Scientist: A glutamate sits between two histidines on one helix of this target, the pattern typical of zinc peptidases. The protein is an IrrE N-terminal-like domain-containing protein from Bifidobacterium, possibly just one domain of it.

Target: MILIDHKAYGRGGTLPGRIMPVNGRMSYDQMLQALDHTDVHVTEDVIRDEHLTGVYDEDLKTILIDSRMTNVQKRCTLVHELVHWKHGDQGCSSWLGQHEENRAQQETALLLISPDAYRRAEHECDADPYSMACQLDVTMFVLNTYQRMLHNGLCGCS

Starting minibinder: MEYKPLEFKSKIFGRTITRYVIHEDGKTKVKLIIEYNGREFEINFESPPREDIKGPRVFLSRI

This is the structural model for those sequences.
């Protein structure tokens, strides 16, 4: 008889044996190479949707990336889908799926942007957001997510 | 030439997702049909063979 440890899901946010295999210093191609030792598979195809860039399928351990994107966009999207893989996110309902998506957005921003890199970019770019996103090698969406987290952290002291 | 589709319907971000799975030539071929606001589009991809597929658990991600 095999005991199922339901507490392995959702407790502390990661599944056993799923450790984020990439970091914010890697290019998209370096991230793909880092995945060779994992059970997750990445493929690319056109996603014909106005706002969606990636898909993660937990049953297949497979990430789909919209092939039309730039390498910066692919890098950010890949990290986002890897967060879903790390947590075993299943999207069982619209409410739970929204929480899992919000968490993935936040964890992506924290992985791709370090506090030191952010402070350097803010100084060197005179806080110009587009220039900062370019220097940090992230999309404007990821930068905006990081900035919202900083604001909430500064205000969240209340 | 194929297994029966493993059909699953889910609502994620207002989208209905149907997944069809075909095991062929040592690969698992997947077709996702995504419906949103009366529009439908198809995504096709492959994965290594998986025998424990139960149904799609799919997230659609935004940038």

How do they meet?

Colleague: Every structure here, and every gain, loss or tie, is a computed estimate rather than a measurement. Binder residues 59 to 61 pair as a strand with the target's Thr53 to Tyr56, and binder Ser61 hydrogen-bonds to that glutamate, Glu81.

Scientist: The first trial swaps in E46R and P56Y. What happens?

Colleague: It ranks lower than the start. Binder Glu46 had a backbone hydrogen bond to target His41, and binder Pro56 grazed target Asp59. The variant has no reliable placement, so neither swap can be singled out.

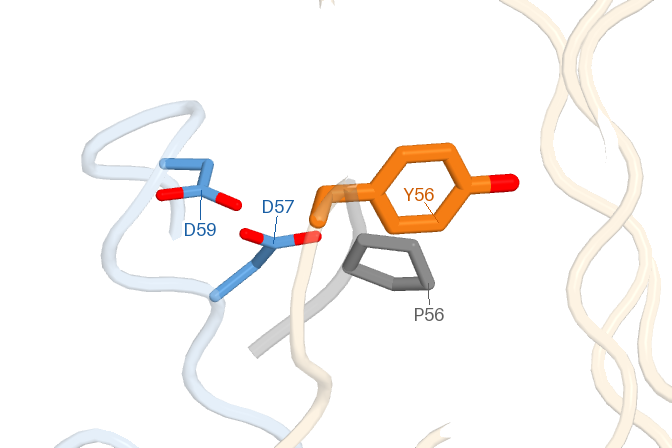
P56Y near target Asp57 and Asp59, with the old side chain gray, the new one orange and target residues blue. These views use one predicted model apiece and draw its polar contacts as dashes; a bond that most other predictions lack is treated as absent in the text.

Scientist: What about R15K alone?

Colleague: Predicted affinity falls. Binder Arg15 formed a salt bridge with target Asp49 and lay against target Leu52. Lysine keeps the charge, yet the binding mode becomes uncertain, so arginine's reach or broad tip may matter.

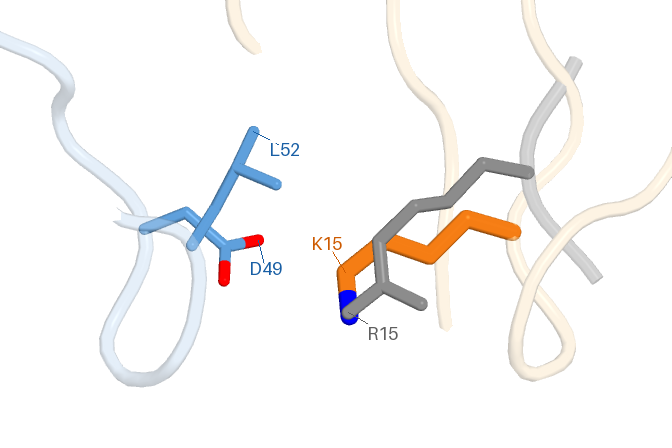
R15K near target Asp49 and Leu52.

Scientist: And the same exchange in a loop, R50K?

Colleague: It ranks about level, so the start remains the incumbent. Binder Arg50 hydrogen-bonded to the backbone of target Asp39 and Leu60. Lysine loses those bonds and nears the like-charged target Lys61, but still leans on that leucine. The bonds appear dispensable.

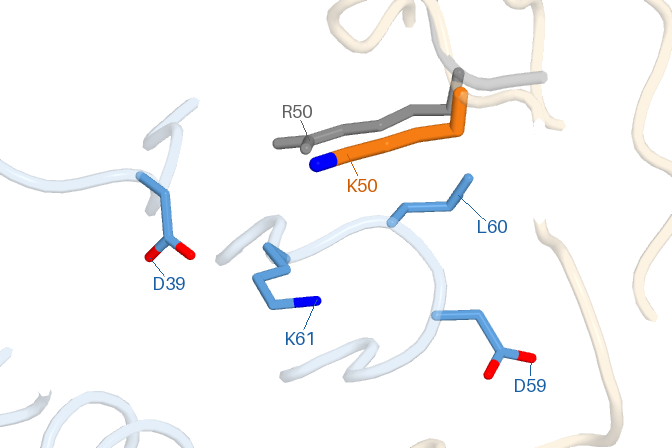
R50K with target Asp39, Asp59, Leu60 and Lys61.

Scientist: How do R19E, E46D and L60F fare?

Colleague: The variant is predicted to bind worse, and its position is unclear. Binder Arg19 had salt bridges to target Asp57 and Asp59, which glutamate might repel. Phenylalanine could also crowd binder Leu60's spot against target Leu52 and Val55, while binder Asp46 shortens the residue beside target His41.

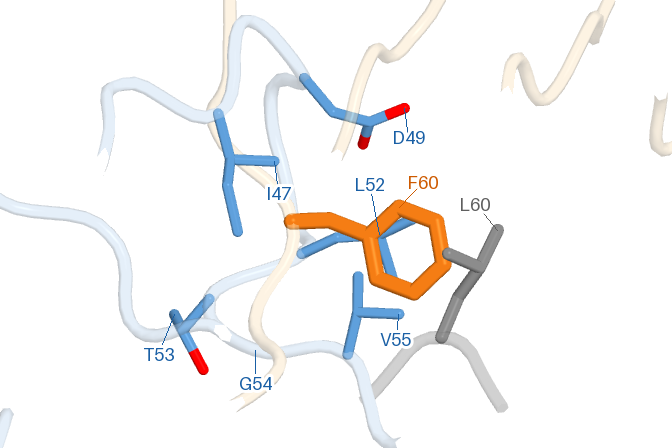
L60F, with the variant laid onto the earlier pose, near target Ile47, Leu52 and Val55.

Scientist: What does I53V do?

Colleague: The ranking is essentially unchanged, and the incumbent stays. Binder Ile53 rested on target Leu60, whereas the shorter valine meets target Asp59, apparently an even trade.

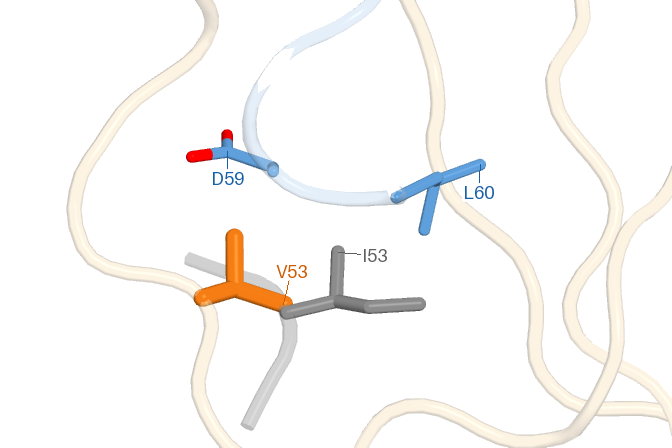
I53V beside target Asp59 and Leu60.

Scientist: Take R15Y, R50W, R57L and F59H together.

Colleague: They rank lower, with no dependable docking. Three binder arginines go, and with them the capacity for salt bridges from Arg15 to target Asp49 and from Arg57 to target Asp59. Binder Phe59, which nestled among target His84, Asp89, Gly91 and Glu100, becomes smaller and more polar. Any of these could contribute.

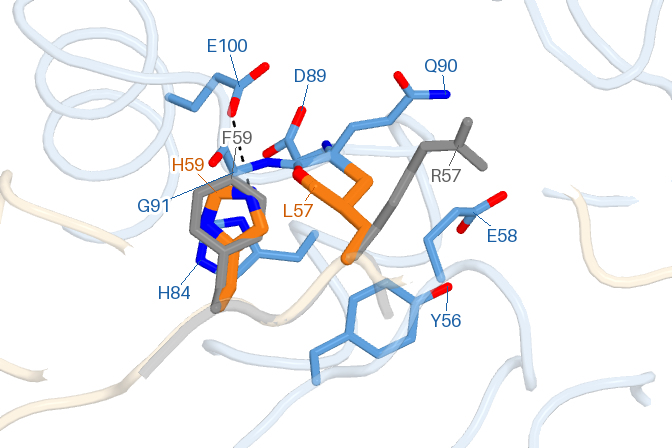
F59H and R57L near target Tyr56, Glu58, His84 and Gln90.

Scientist: What of N44Y with I63A?

Colleague: Predicted affinity rises, making this the incumbent. Binder Tyr44 only brushes target Asp45, as asparagine did. At the binder's tip, Ile63 made glancing contacts, while Ala63 settles against target Thr77 and forms backbone hydrogen bonds to target Thr53 and Thr139. A small side chain may let the terminus tuck in, though the swaps aren't separated.

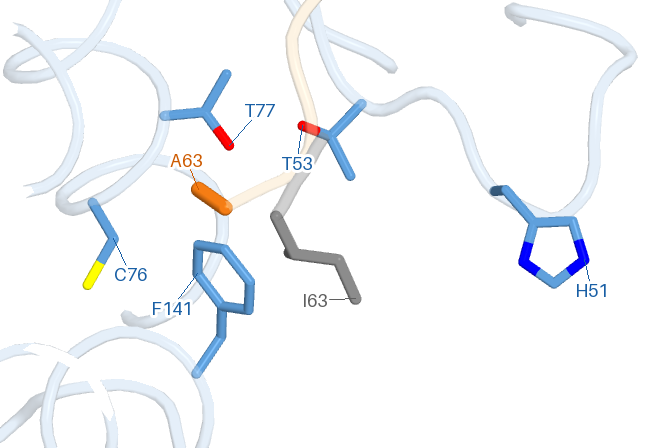
I63A among target His51, Thr53, Cys76, Thr77 and Phe141.

Scientist: Now S10Q, I12Q and G55D?

Colleague: This ranks higher and is carried forward. Binder Ser10's contact with target Cys92 and binder Ile12's with target Gln98 and Glu101 disappear, and binder Asp55 lacks glycine's backbone bond to target Asp59. Binder Arg62 does gain target Leu52, but the contacts hardly explain the result.

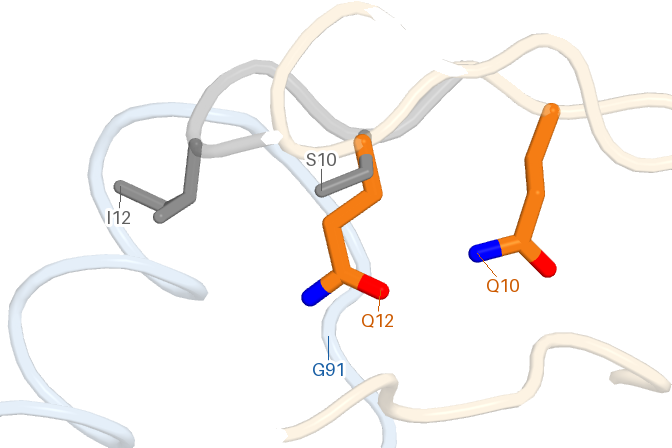
I12Q and S10Q near target Gly91, with the old binder laid onto the new pose.

Scientist: How about R15W, I43L, V58F and S61T?

Colleague: Predicted affinity falls sharply. Binder Trp15 still covers target Asp49 and Leu52 but cannot form the salt bridge. Binder Leu43 meets target Ile47, and binder Phe58 keeps valine's contact with target Asp57. Binder Thr61 retains the strand pairing and the bond to target Glu81, while also pressing on target His80. Lost charge or crowding could be responsible.

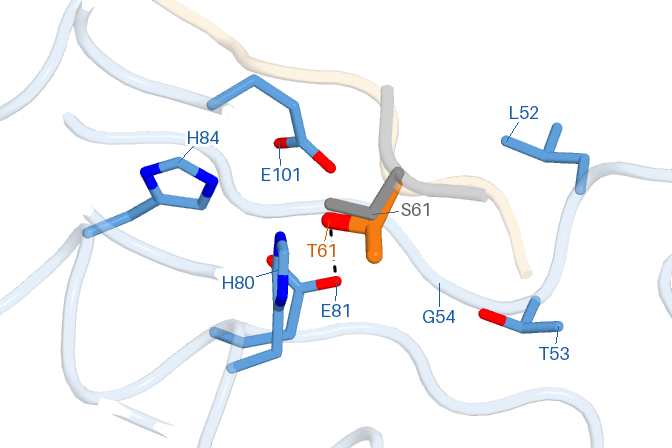
S61T near target Gly54, His80, Glu81 and His84.

Scientist: What comes of R19P and P56L?

Colleague: The pair is predicted to bind better, and both swaps stay. Binder Pro19 gives up the salt bridges to target Asp57 and Asp59, so those are evidently not essential. Binder Leu56 reaches target Leu60, which proline did not, and that hydrophobic contact may outweigh the loss.

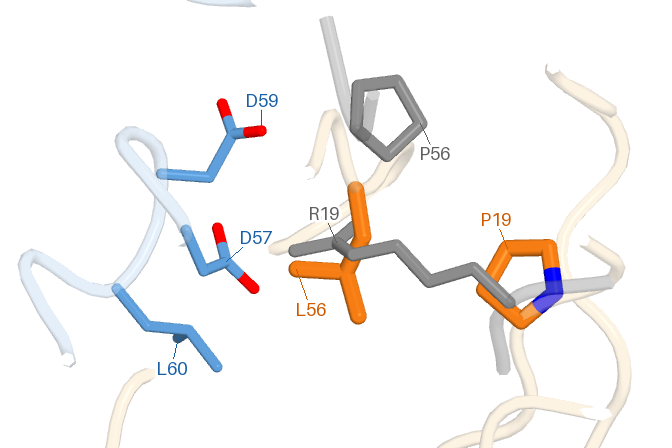
P56L and R19P near target Asp57, Asp59 and Leu60.

Scientist: And K11E, E46Y, I53F and R57H?

Colleague: That set ranks much lower. Binder His57 still hydrogen-bonds to target Asp59, but loses arginine's salt bridge there and its hold on target Gln90, a plausible cause. Binder Phe53 keeps only target Leu60, and binder Glu11 and Tyr46 make no lasting contact.

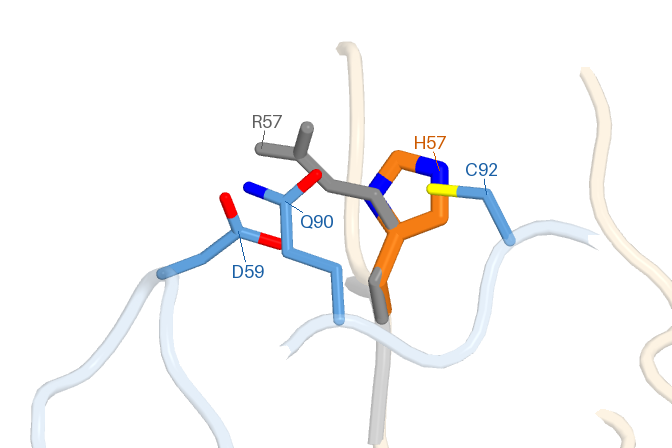
R57H near target Asp59, Gln90 and Cys92.

Scientist: Suppose we take Q10M, I43A, D55M and L60I.

Colleague: It is predicted to bind far worse, though the contacts change little. Binder Ala43 still touches target Ile47, binder Ile60 still touches target Leu52, and neither methionine gains a partner. Alanine may fill its space poorly, or isoleucine's branching may fit the paired strand badly.

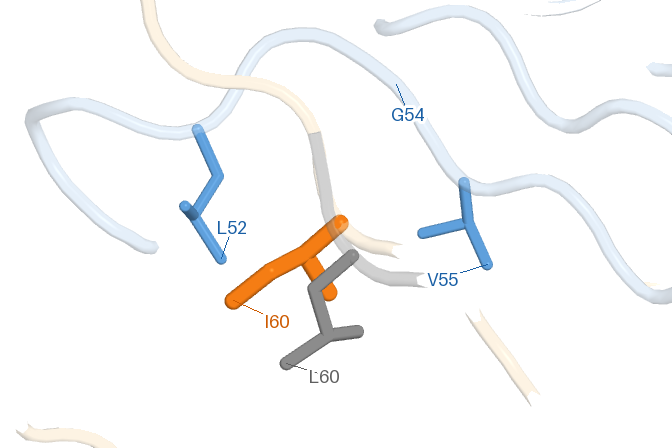
L60I beside target Leu52, Gly54 and Val55.

Scientist: What about just S47A?

Colleague: It ranks higher and becomes the incumbent. Serine and alanine both sit against target Leu60, so removing a hydroxyl probably suits that greasy neighbour. Binder Arg57 also regains a backbone bond to target Glu58, and binder Leu60 gains contact with target Val55.

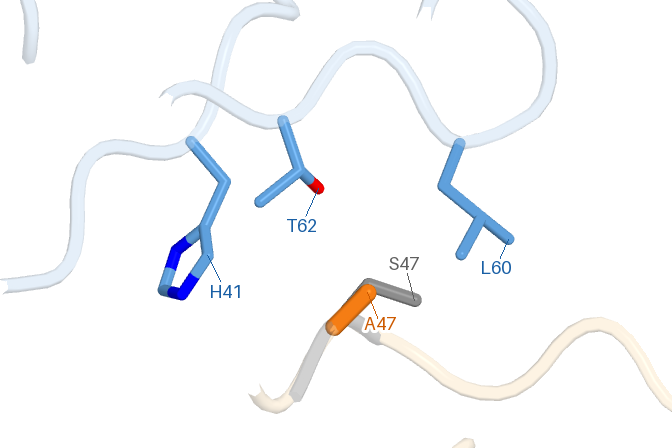
S47A near target His41, Leu60 and Thr62.

Scientist: How do P5K, F13N, I22K and H23Q do?

Colleague: Predicted affinity goes up, and all four are kept. Binder Phe13 lay on target Glu101, while asparagine only skims target Gln98. The other three stay clear of the target before and after. Binder Arg62 picks up target Phe141, but the cause is unclear.

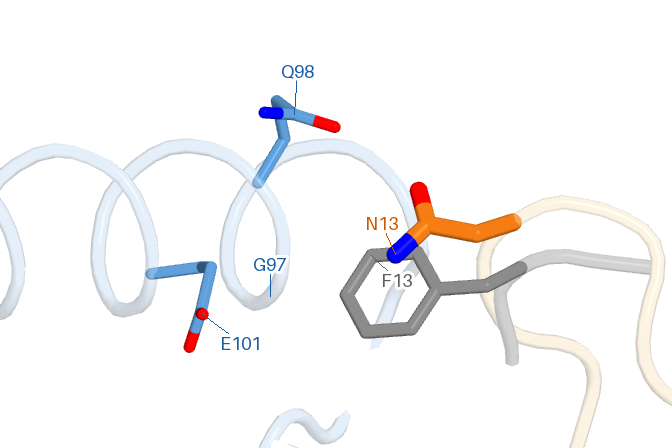
F13N near target Gly97, Gln98 and Glu101.

Scientist: And I34V with A63I?

Colleague: The design ranks far lower and docks differently. Binder position 34 is off the interface either way. Binder Ile63 abandons alanine's place by target Thr53, Thr77 and His80 for target Tyr130 and Met140. That again suggests the tip has little room for bulk.

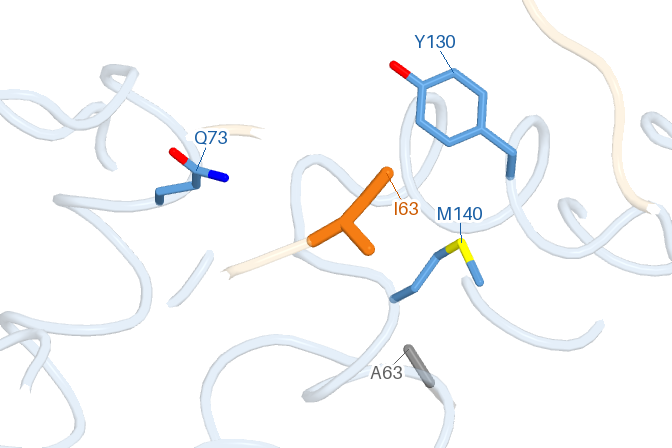
A63I near target Gln73, Tyr130 and Met140, with the old binder laid onto the new pose.

Scientist: What does K11D do alone?

Colleague: It is predicted to bind better and takes over as incumbent. Binder Lys11 had no steady partner, and aspartate just brushes target Gly91 and Cys92. Neighbouring binder Gln12 now lies against target Gly97 and Gln98, so the loop may sit better. The gain comes despite binder Arg15 losing its salt bridge to target Asp49.

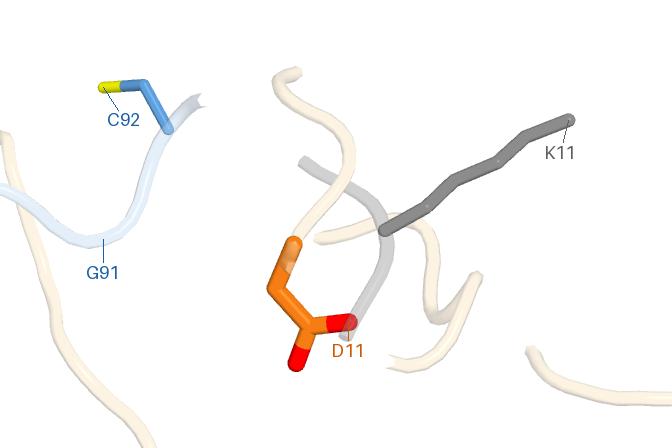
K11D near target Gly91 and Cys92.

Scientist: What about R50Y, F59L and S61D?

Colleague: Predicted affinity drops. Binder Asp61 hydrogen-bonds to target His84 but brings negative charge close to target Glu81 and Glu101, which probably costs something. Binder Leu59 keeps the strand pairing yet misses phenylalanine's contacts with target Gly97, Glu100 and Glu101. Binder Tyr50, like arginine, rests on target Leu60.

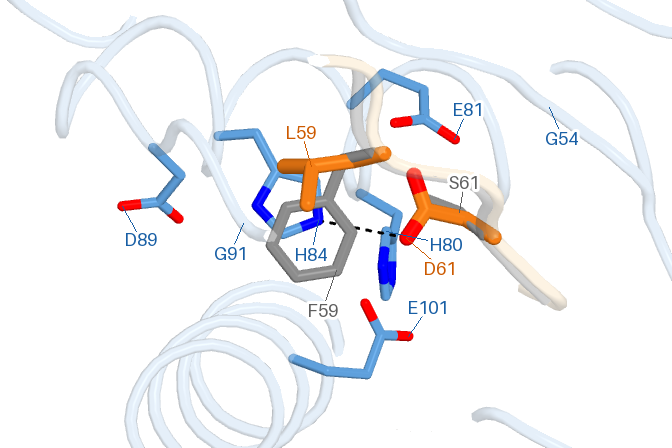
F59L and S61D near target His80, Glu81, His84 and Glu101.

Scientist: And T28V, Y44N and D55G?

Colleague: They rank about the same, so the incumbent holds. Binder Val28 loosens threonine's contact with target Leu60. Binder positions 44 and 55 return to their starting residues and remain marginal, hinting that their earlier swaps contributed little.

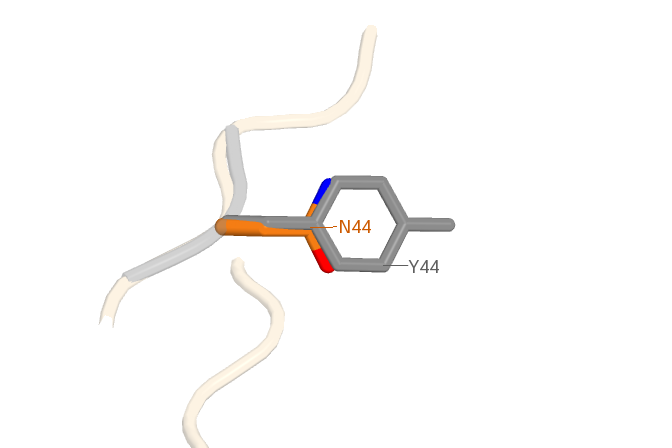
Y44N, with no target residue close enough to be drawn.

Scientist: Which design ranks highest overall?

Colleague: The one completed by K11D, which ranks far higher than the start and has a confidently modelled interface.

Its sequence: MEYKKLEFKQDQNGRTITPYVKQEDGKTKVKLIIEYNGREFEIYFEAPPREDIKDLRVFLSRA

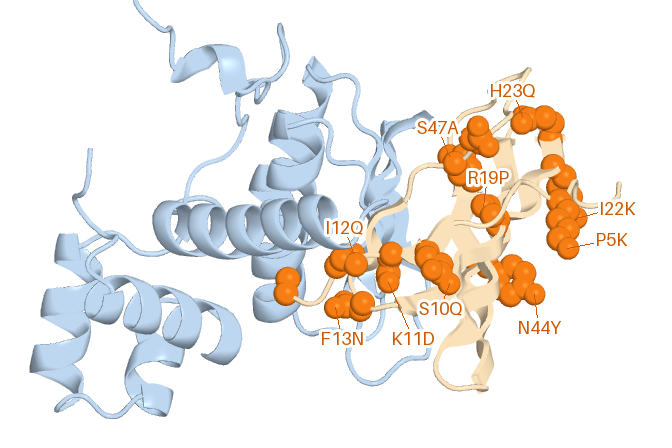
The final complex, with the target pale blue, the binder pale orange and side chains that differ from the start as orange spheres.

Scientist: So what does this target want from a binder?

Colleague: The predictions favor a strand paired with target Thr53 to Tyr56. Along it, the binder keeps aromatic Phe59 against target His84 and Glu100, Leu60 against target Leu52 and Val55, and small, neutral Ser61 bonded to target Glu81. Binder Arg57 supplies positive charge to target Asp59. Those preferences are tentative, since their replacements came in groups.

The predictions also favor nonpolar cover for target Leu60, from binder Ala47 and probably Leu56, and a small Ala63 beside target Thr77 and His80. At the interface's edge, isolated swaps favor aspartate over lysine at binder position 11 and arginine over lysine at 15. They argue for avoiding bulk at the binder's tip, negative charge beside target Glu81 and a hydroxyl at binder position 47.